# Nanobody variants against a staphylococcal helix-turn-helix regulator

The starting design is a nanobody modelled against a helix-turn-helix transcriptional regulator from Staphylococcaceae, which it meets with all three CDRs and part of its framework.

Target: MSVAIKKMAFKFSIVKKGWNVKQLAEQVPMDYVYLNKIINGKANPSDLMAIKIANALNVDVSEIFEMKEKV

Starting nanobody: EVQLVESGGGLVQPGGSLTLSCAASGSSFIISIMAWYRQAPGKKRELVAGIGSNGRAYYMDSVKGRFTISRDNAKNSVYLQMNSLRAEDTAVYYCAAAGEGRPNSEGPVEYWGQGTLVTVSS

The predicted pose of the binder on its target:
Amino acid sequence: MSVAIKKMAFKFSIVKKGWNVKQLAEQVPMDYVYLNKIINGKANPSDLMAIKIANALNVDVSEIFEMKEKV
Amino acid sequence: EVQLVESGGGLVQPGGSLTLSCAASGSSFIISIMAWYRQAPGKKRELVAGIGSNGRAYYMDSVKGRFTISRDNAKNSVYLQMNSLRAEDTAVYYCAAAGEGRPNSEGPVEYWGQGTLVTVSS
């Protein structure tokens, strides 16, 4: 499974929550530095981590991450 | 320490249905993410479906409309209803759970069950 952030959709989702990125990291929970890497497209999370981030934001994972199946 | 136990695997004909269950023990809180993975012979383990504590579900494309994931937060249990089964669904199915993230870690602690075999054959 290959997972890539949808940056604009993510930014919209976090703004709707009224959180900054540090607050999101606390709510997931996860490492703040790693979350910033994901948001900036510098790291791709595992599929479980992507679902966990989406769960904290209360959105469908496919709304903020491109989830590509392996052949 | 979280332990996951799958059940419900077996032999079923194409077009048939099967329900997998997974119970988590050793956790005093609701597990944020529970998921089903599968591993077919000669292939890597792949995510089939995942579900968050908020009830939102994700499905791989090949099972959408055929499989339904659900959970019981009070029991920390997750279920996979598999309908319209096909030969290509034959695999060992694993329950997985995402633990809490660690500071300075790039991923959550992941817990895995032992697996339950699903065979779809005429």

Numbering runs sequentially along each chain and follows no antibody scheme. All structures and effects on binding described here are computational predictions, and none is measured.

The site centers on the target helix running from Asp47 to Asn55. Binder Ile33, in CDR1, rests on its Ile51, Lys52 and Asn55, while framework Tyr37 hydrogen-bonds to its Asp47. CDR2 covers the far end of the helix and the residues beyond, and CDR3 reaches target Asp31, Tyr34, Leu48, Met49 and Lys52. Each step mutates the running best and is compared with it.

## Step 1: p.Arg56Lys

This CDR2 mutation is predicted to impair binding. Binder Arg56 hydrogen-bonds to target Asn58, lies against Val59 and forms a salt bridge with Asp60. Lysine keeps the charge, yet the complex cannot be placed reliably. Its single amine may be a poor substitute for the branched guanidinium group.

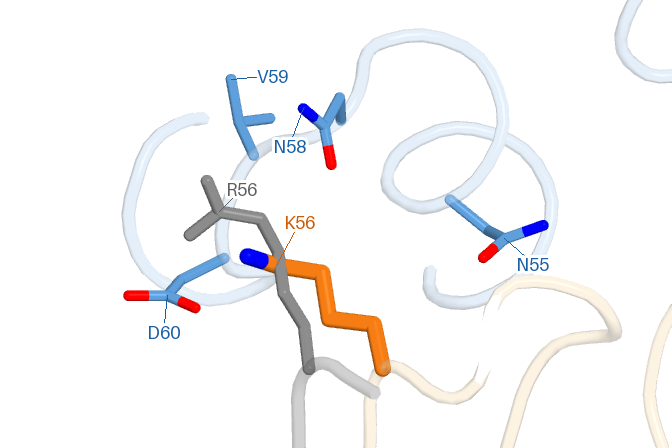
Binder p.Arg56Lys, with the old side chain in gray, the new one in orange, and target Asn55, Asn58, Val59 and Asp60 in blue. Each close-up shows one of several predicted models, with close polar atoms joined by dashes; the text goes by what most predictions agree on, which may be fewer bonds.

## Step 2: p.Asn54Tyr

The calculation disfavors tyrosine here. In CDR2, Asn54 hydrogen-bonds to target Asn55 and Asn58. The variant's pose is uncertain, but a bulky ring would plausibly struggle to replace a small amide between these polar partners.

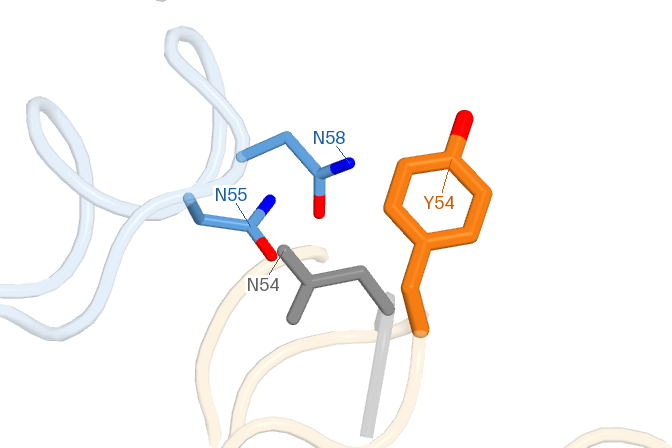
Binder p.Asn54Tyr, overlaid on the earlier pose, with target Asn55 and Asn58.

## Step 3: p.Pro108Asp

Aspartate is predicted to improve binding and is carried forward. Like the proline, this CDR3 residue sits against target Met49, but it adds a salt bridge to target Lys52, the likely source of the gain. Framework Met60 also picks up target Met1.

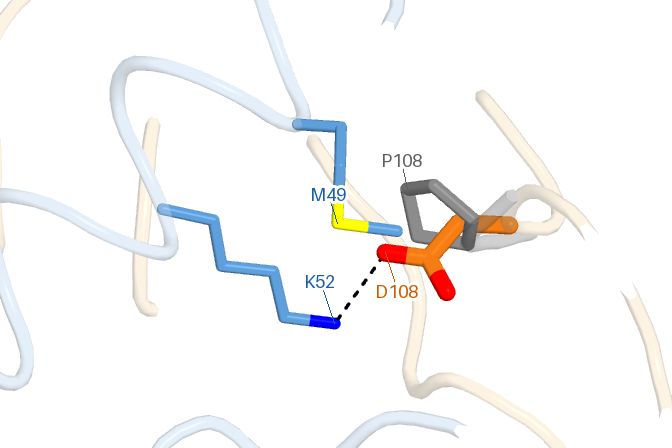
Binder p.Pro108Asp with target Met49 and Lys52.

## Step 4: p.Arg102Lys/p.Glu110Leu

The double mutant is a far poorer predicted binder. In the running best, CDR3 Arg102 only grazes target Asp31, whereas Glu110 hydrogen-bonds to target Ser46 and leans on Leu48. Leucine cannot make that bond, but with two mutations and no dependable pose, the blame cannot be assigned.

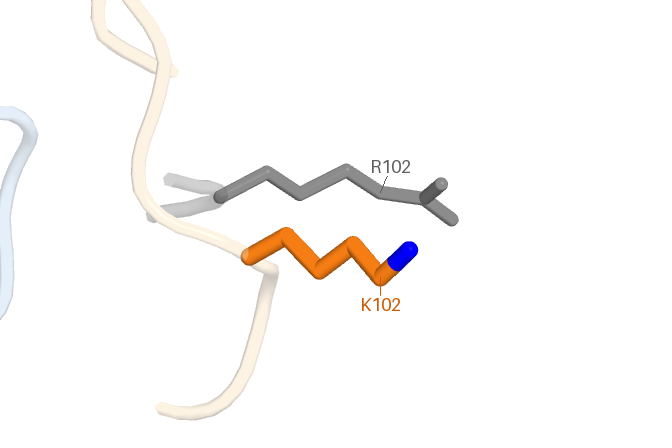
Binder p.Arg102Lys, with no target residue near enough to draw.

## Step 5: p.Gly52Ile

This mutation is predicted to be deleterious. Gly52 of CDR2 makes only glancing contact with target Asn55, and isoleucine leaves the docking unresolved. There may simply be no room for a branched side chain.

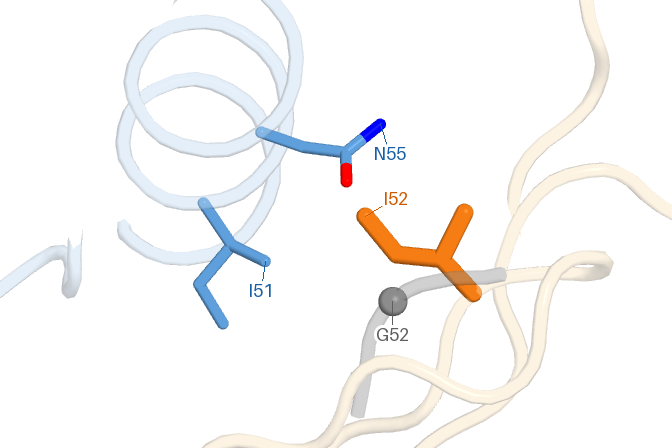
Binder p.Gly52Ile with target Ile51 and Asn55.

## Step 6: p.Tyr58Arg

Arginine is strongly disfavored by the calculation. The CDR2 tyrosine lies on target Val61 and Met67, and no convincing complex emerges with its replacement. That nonpolar patch probably suits an aromatic ring much better than a charge.

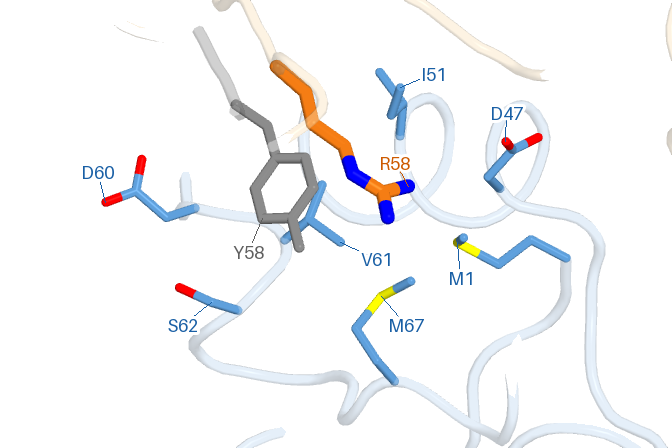
Binder p.Tyr58Arg with target residues including Ile51, Val61 and Met67.

## Step 7: p.Ile33Val

The valine variant is predicted to bind far better and becomes the running best. Shorter by one carbon, it keeps target Ile51 and Lys52 but releases Asn55. That target asparagine gains hydrogen bonds with binder Ser53 and the backbone of Asn54, while binder Met60 leaves target Met1. Trimming CDR1 seems to let CDR2 settle against the helix.

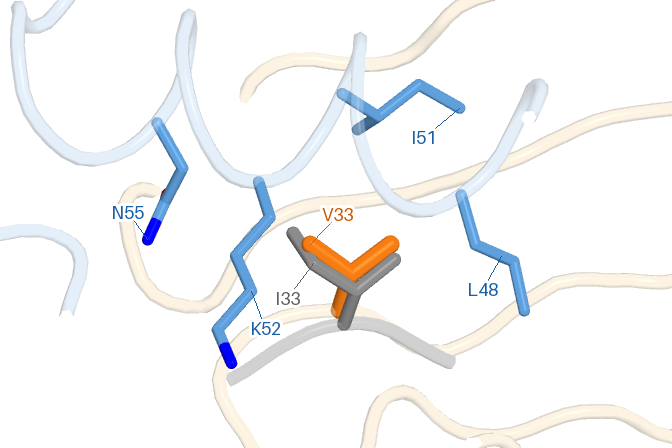
Binder p.Ile33Val with target Leu48, Ile51, Lys52 and Asn55.

## Step 8: p.Val33Thr

Threonine is predicted to impair binding severely. It still touches target Ile51 but loses Lys52. Binder Tyr37 and Leu47 part from target Leu48 and Met1, respectively, and binder Ser53 loses its backbone bond to target Asn55. Since threonine and valine are nearly the same shape, the likely problem is a hydroxyl in a nonpolar spot.

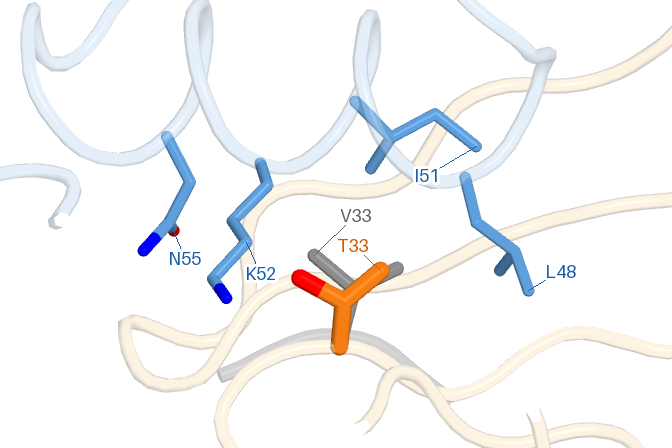
Binder p.Val33Thr with target Leu48, Ile51, Lys52 and Asn55.

## Step 9: p.Ala97Met

Methionine makes a poorer predicted binder. Ala97, at the base of CDR3, just brushes target Leu48, and the longer side chain finds no lasting partner. The nanobody shifts, and despite some new contacts, its Val33 loses target Ile51 and its Tyr37 loses the hydrogen bond to target Asp47. The added bulk may unseat the central contacts.

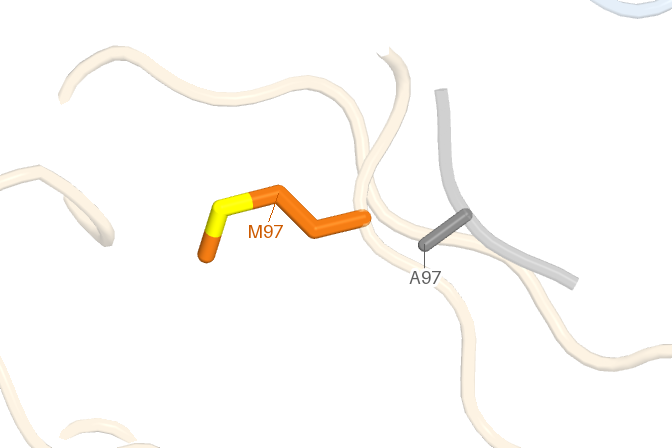
Binder p.Ala97Met, with no target residue within drawing range.

## Step 10: p.Tyr58Arg

Repeated with Val33 in the binder, this mutation is again predicted to be highly deleterious. The ring that covers target Val61 and Met67 is gone and no reliable pose remains, so the CDR1 change apparently cannot compensate.

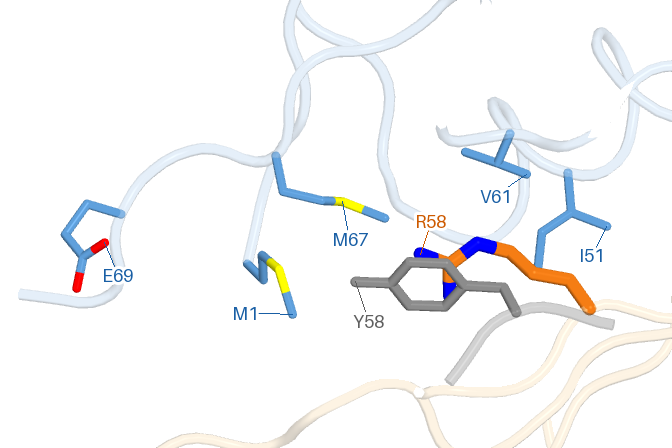
Binder p.Tyr58Arg with target Met1, Ile51, Val61, Met67 and Glu69.

## Step 11: p.Asn104Asp

The change is predicted to be neutral and is not kept. Either CDR3 side chain touches target Asp31, although aspartate brings a like charge. Other adjustments may offset each other: binder Ser32 gains a backbone bond to target Asn55, while binder Glu110 loses its bond to target Ser46.

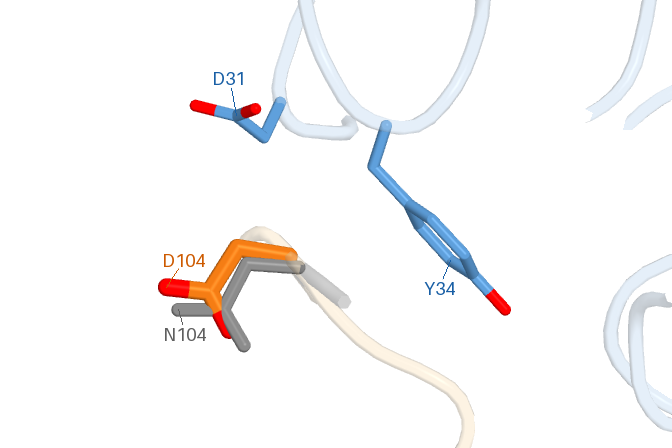
Binder p.Asn104Asp with target Asp31 and Tyr34.

## Step 12: p.Pro103Leu

Leucine is predicted to bind about as well, so proline stays. This CDR3 proline contacts target Met30 and Met49 and pairs its backbone with that of Asp31. Leucine adds target Val28, Lys52 and a backbone bond to Pro29. However, binder Asn104 and Asp108 lose their packing against target Asp31 and Met49, so the loop may merely redistribute its grip.

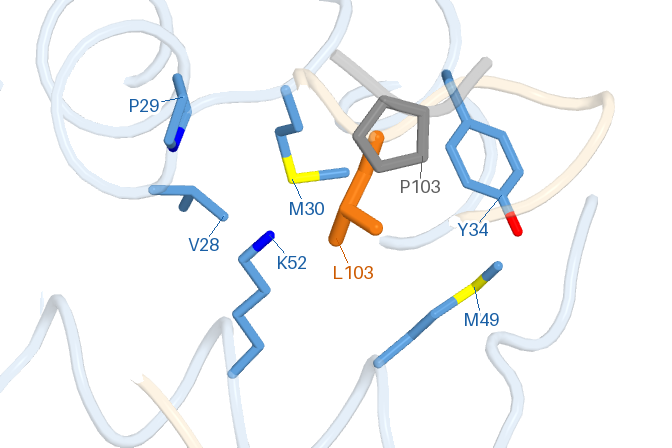
Binder p.Pro103Leu with target Val28, Pro29, Met30, Tyr34, Met49 and Lys52.

## Step 13: p.Gly99Val/p.Val109Leu

The calculation favors this CDR3 pair, and both mutations join the running best. Neither new residue holds a consistent target contact, and the backbone bond from binder Gly99 to target Lys52 disappears. The pose shifts: binder Val33 and Ala98 reach target Leu48, binder Tyr37 replaces Leu47 against target Met1, and binder Ser53 gives up its bonds to target Asn55. The benefit looks indirect and cannot be credited to either mutation alone.

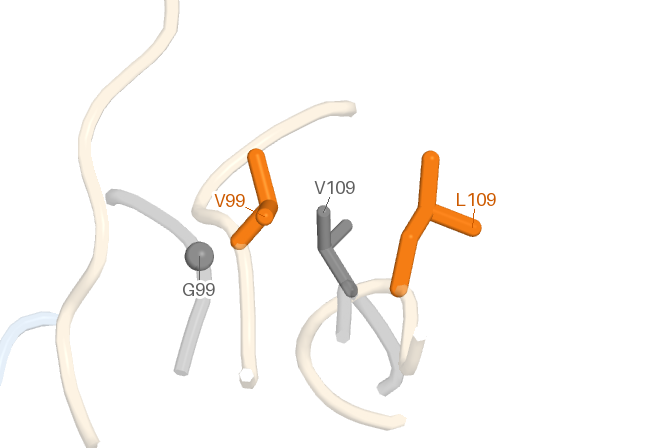
Binder p.Gly99Val/p.Val109Leu, with no target residue close enough to show.

## Step 14: p.Glu106Ile

This variant is predicted to bind worse. Glu106 of CDR3 lies against target Tyr34 and forms a salt bridge with Lys37, whereas isoleucine only skims target Asp31. Binder Tyr37 and Asp108 also lose packing, suggesting that the charge pair helps steady the wider interface.

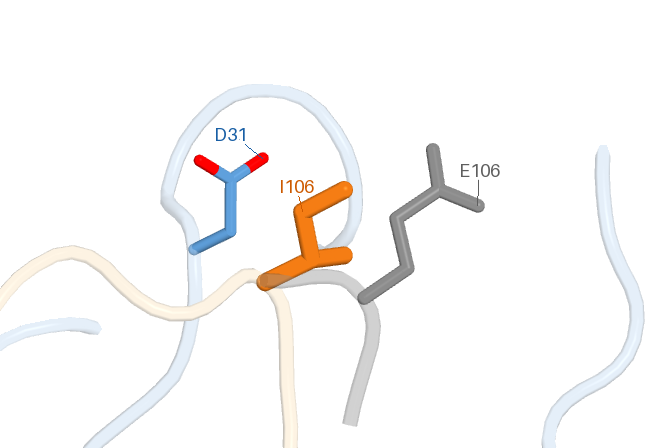
Binder p.Glu106Ile with target Asp31, the earlier binder overlaid on the new pose.

## Step 15: p.Ser53Asn

Predicted binding is essentially unchanged, and serine stays. This CDR2 residue now sits at the fringe of target Asn55, and asparagine engages it no further.

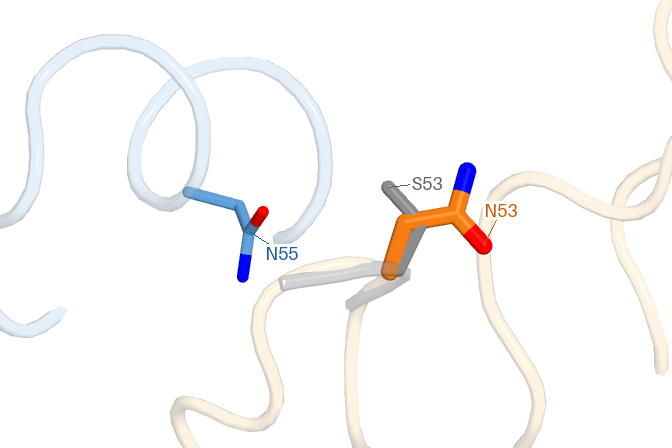
Binder p.Ser53Asn with target Asn55.

## Step 16: p.Arg56Asn

Asparagine is neither favored nor disfavored by the calculation, so arginine remains. The network with target Asn58, Val59 and Asp60 gives way to simple packing against target Asn55. The salt bridge thus looks dispensable in this background, and its loss alone may not explain the earlier lysine result.

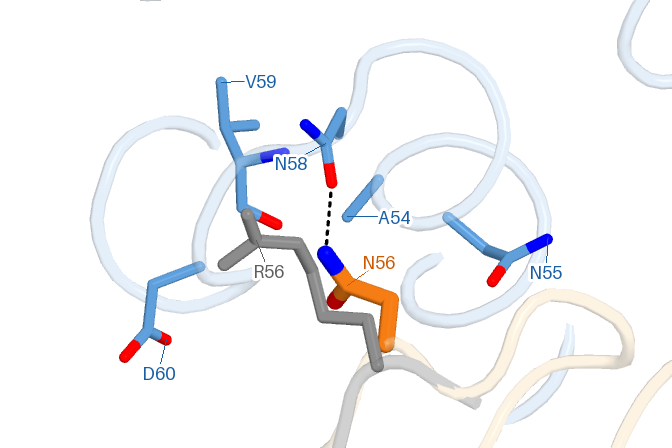
Binder p.Arg56Asn with target Ala54, Asn55, Asn58, Val59 and Asp60.

## Step 17: p.Arg56Ser/p.Asn104Asp

Together these mutations are predicted to impair binding greatly. Serine loses the arginine's network and scarcely reaches target Asn55 and Asn58, while binder residue 104 stays marginal to target Asp31. Serine is the likelier cause, perhaps because it lacks the substitute packing that asparagine provides at position 56. Still, p.Asn104Asp is tested alone only in an earlier background, so a joint effect remains possible.

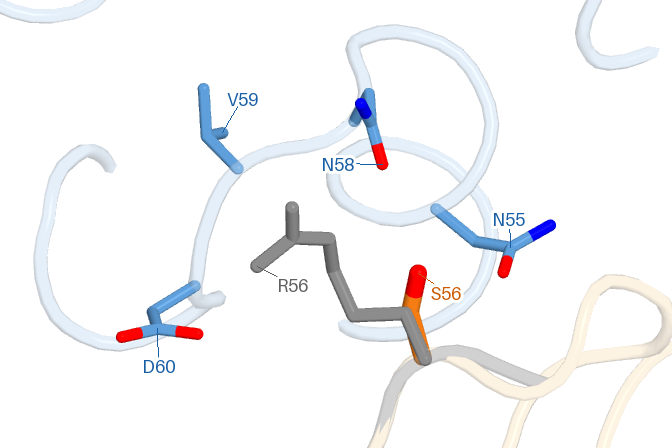
Binder p.Arg56Ser with target Asn55, Asn58, Val59 and Asp60.

## Step 18: p.Gly55Lys

Lysine is predicted to be neutral and is not retained. Like the CDR2 glycine, it hardly meets target Asn55, so its side chain probably points toward solvent. Binder Met60 gains contact with target Glu69 without evident benefit.

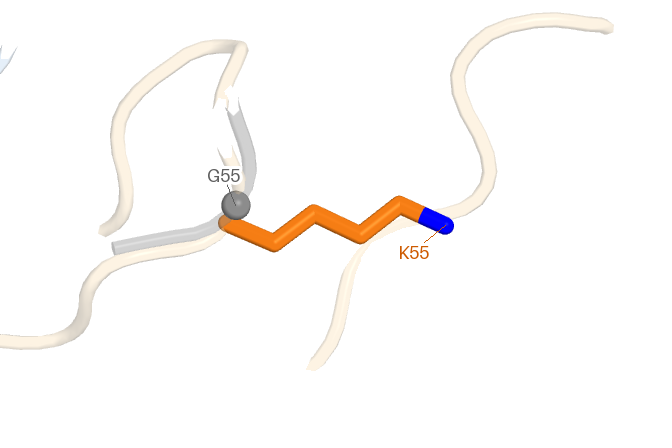
Binder p.Gly55Lys, with no target residue near enough to appear.

## The design with p.Ile33Val/p.Gly99Val/p.Pro108Asp/p.Val109Leu

The overall best is the variant from step 13, which has a confidently modelled interface and is predicted to bind far better than the start.

Final nanobody: EVQLVESGGGLVQPGGSLTLSCAASGSSFIISVMAWYRQAPGKKRELVAGIGSNGRAYYMDSVKGRFTISRDNAKNSVYLQMNSLRAEDTAVYYCAAAVEGRPNSEGDLEYWGQGTLVTVSS

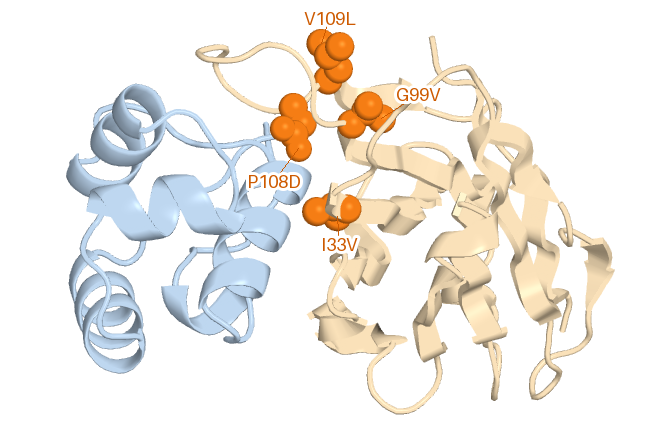
The whole final complex, with the target in pale blue, the binder in pale orange and the side chains that differ from the start as orange spheres.

## What this target wants from a binder

The predictions favor close nonpolar packing bordered by polar partners. Binder position 33 does best with a compact hydrophobic residue against target Leu48, Ile51 and Lys52: valine outperforms both the larger isoleucine and the polar threonine. Binder Tyr58 supplies a ring for target Val61 and Met67, and binder Asn54 a small amide for target Asn55. Framework Tyr37 bonds to target Asp47, though no step tests it.

In CDR3, the predictions favor acidic side chains at 108 and 106, facing target Lys52 and Lys37, and possibly at 110, beside target Ser46. Binder Val99 and Leu109 are supported only as a pair. Binder position 56 accepts arginine or asparagine, and the single changes at 53, 55, 103 and 104 make little difference.

By the same predictions, a binder should avoid bulk at 52, 54 and 97, arginine at 58, a hydrophobic replacement at 106, and lysine or probably serine at 56.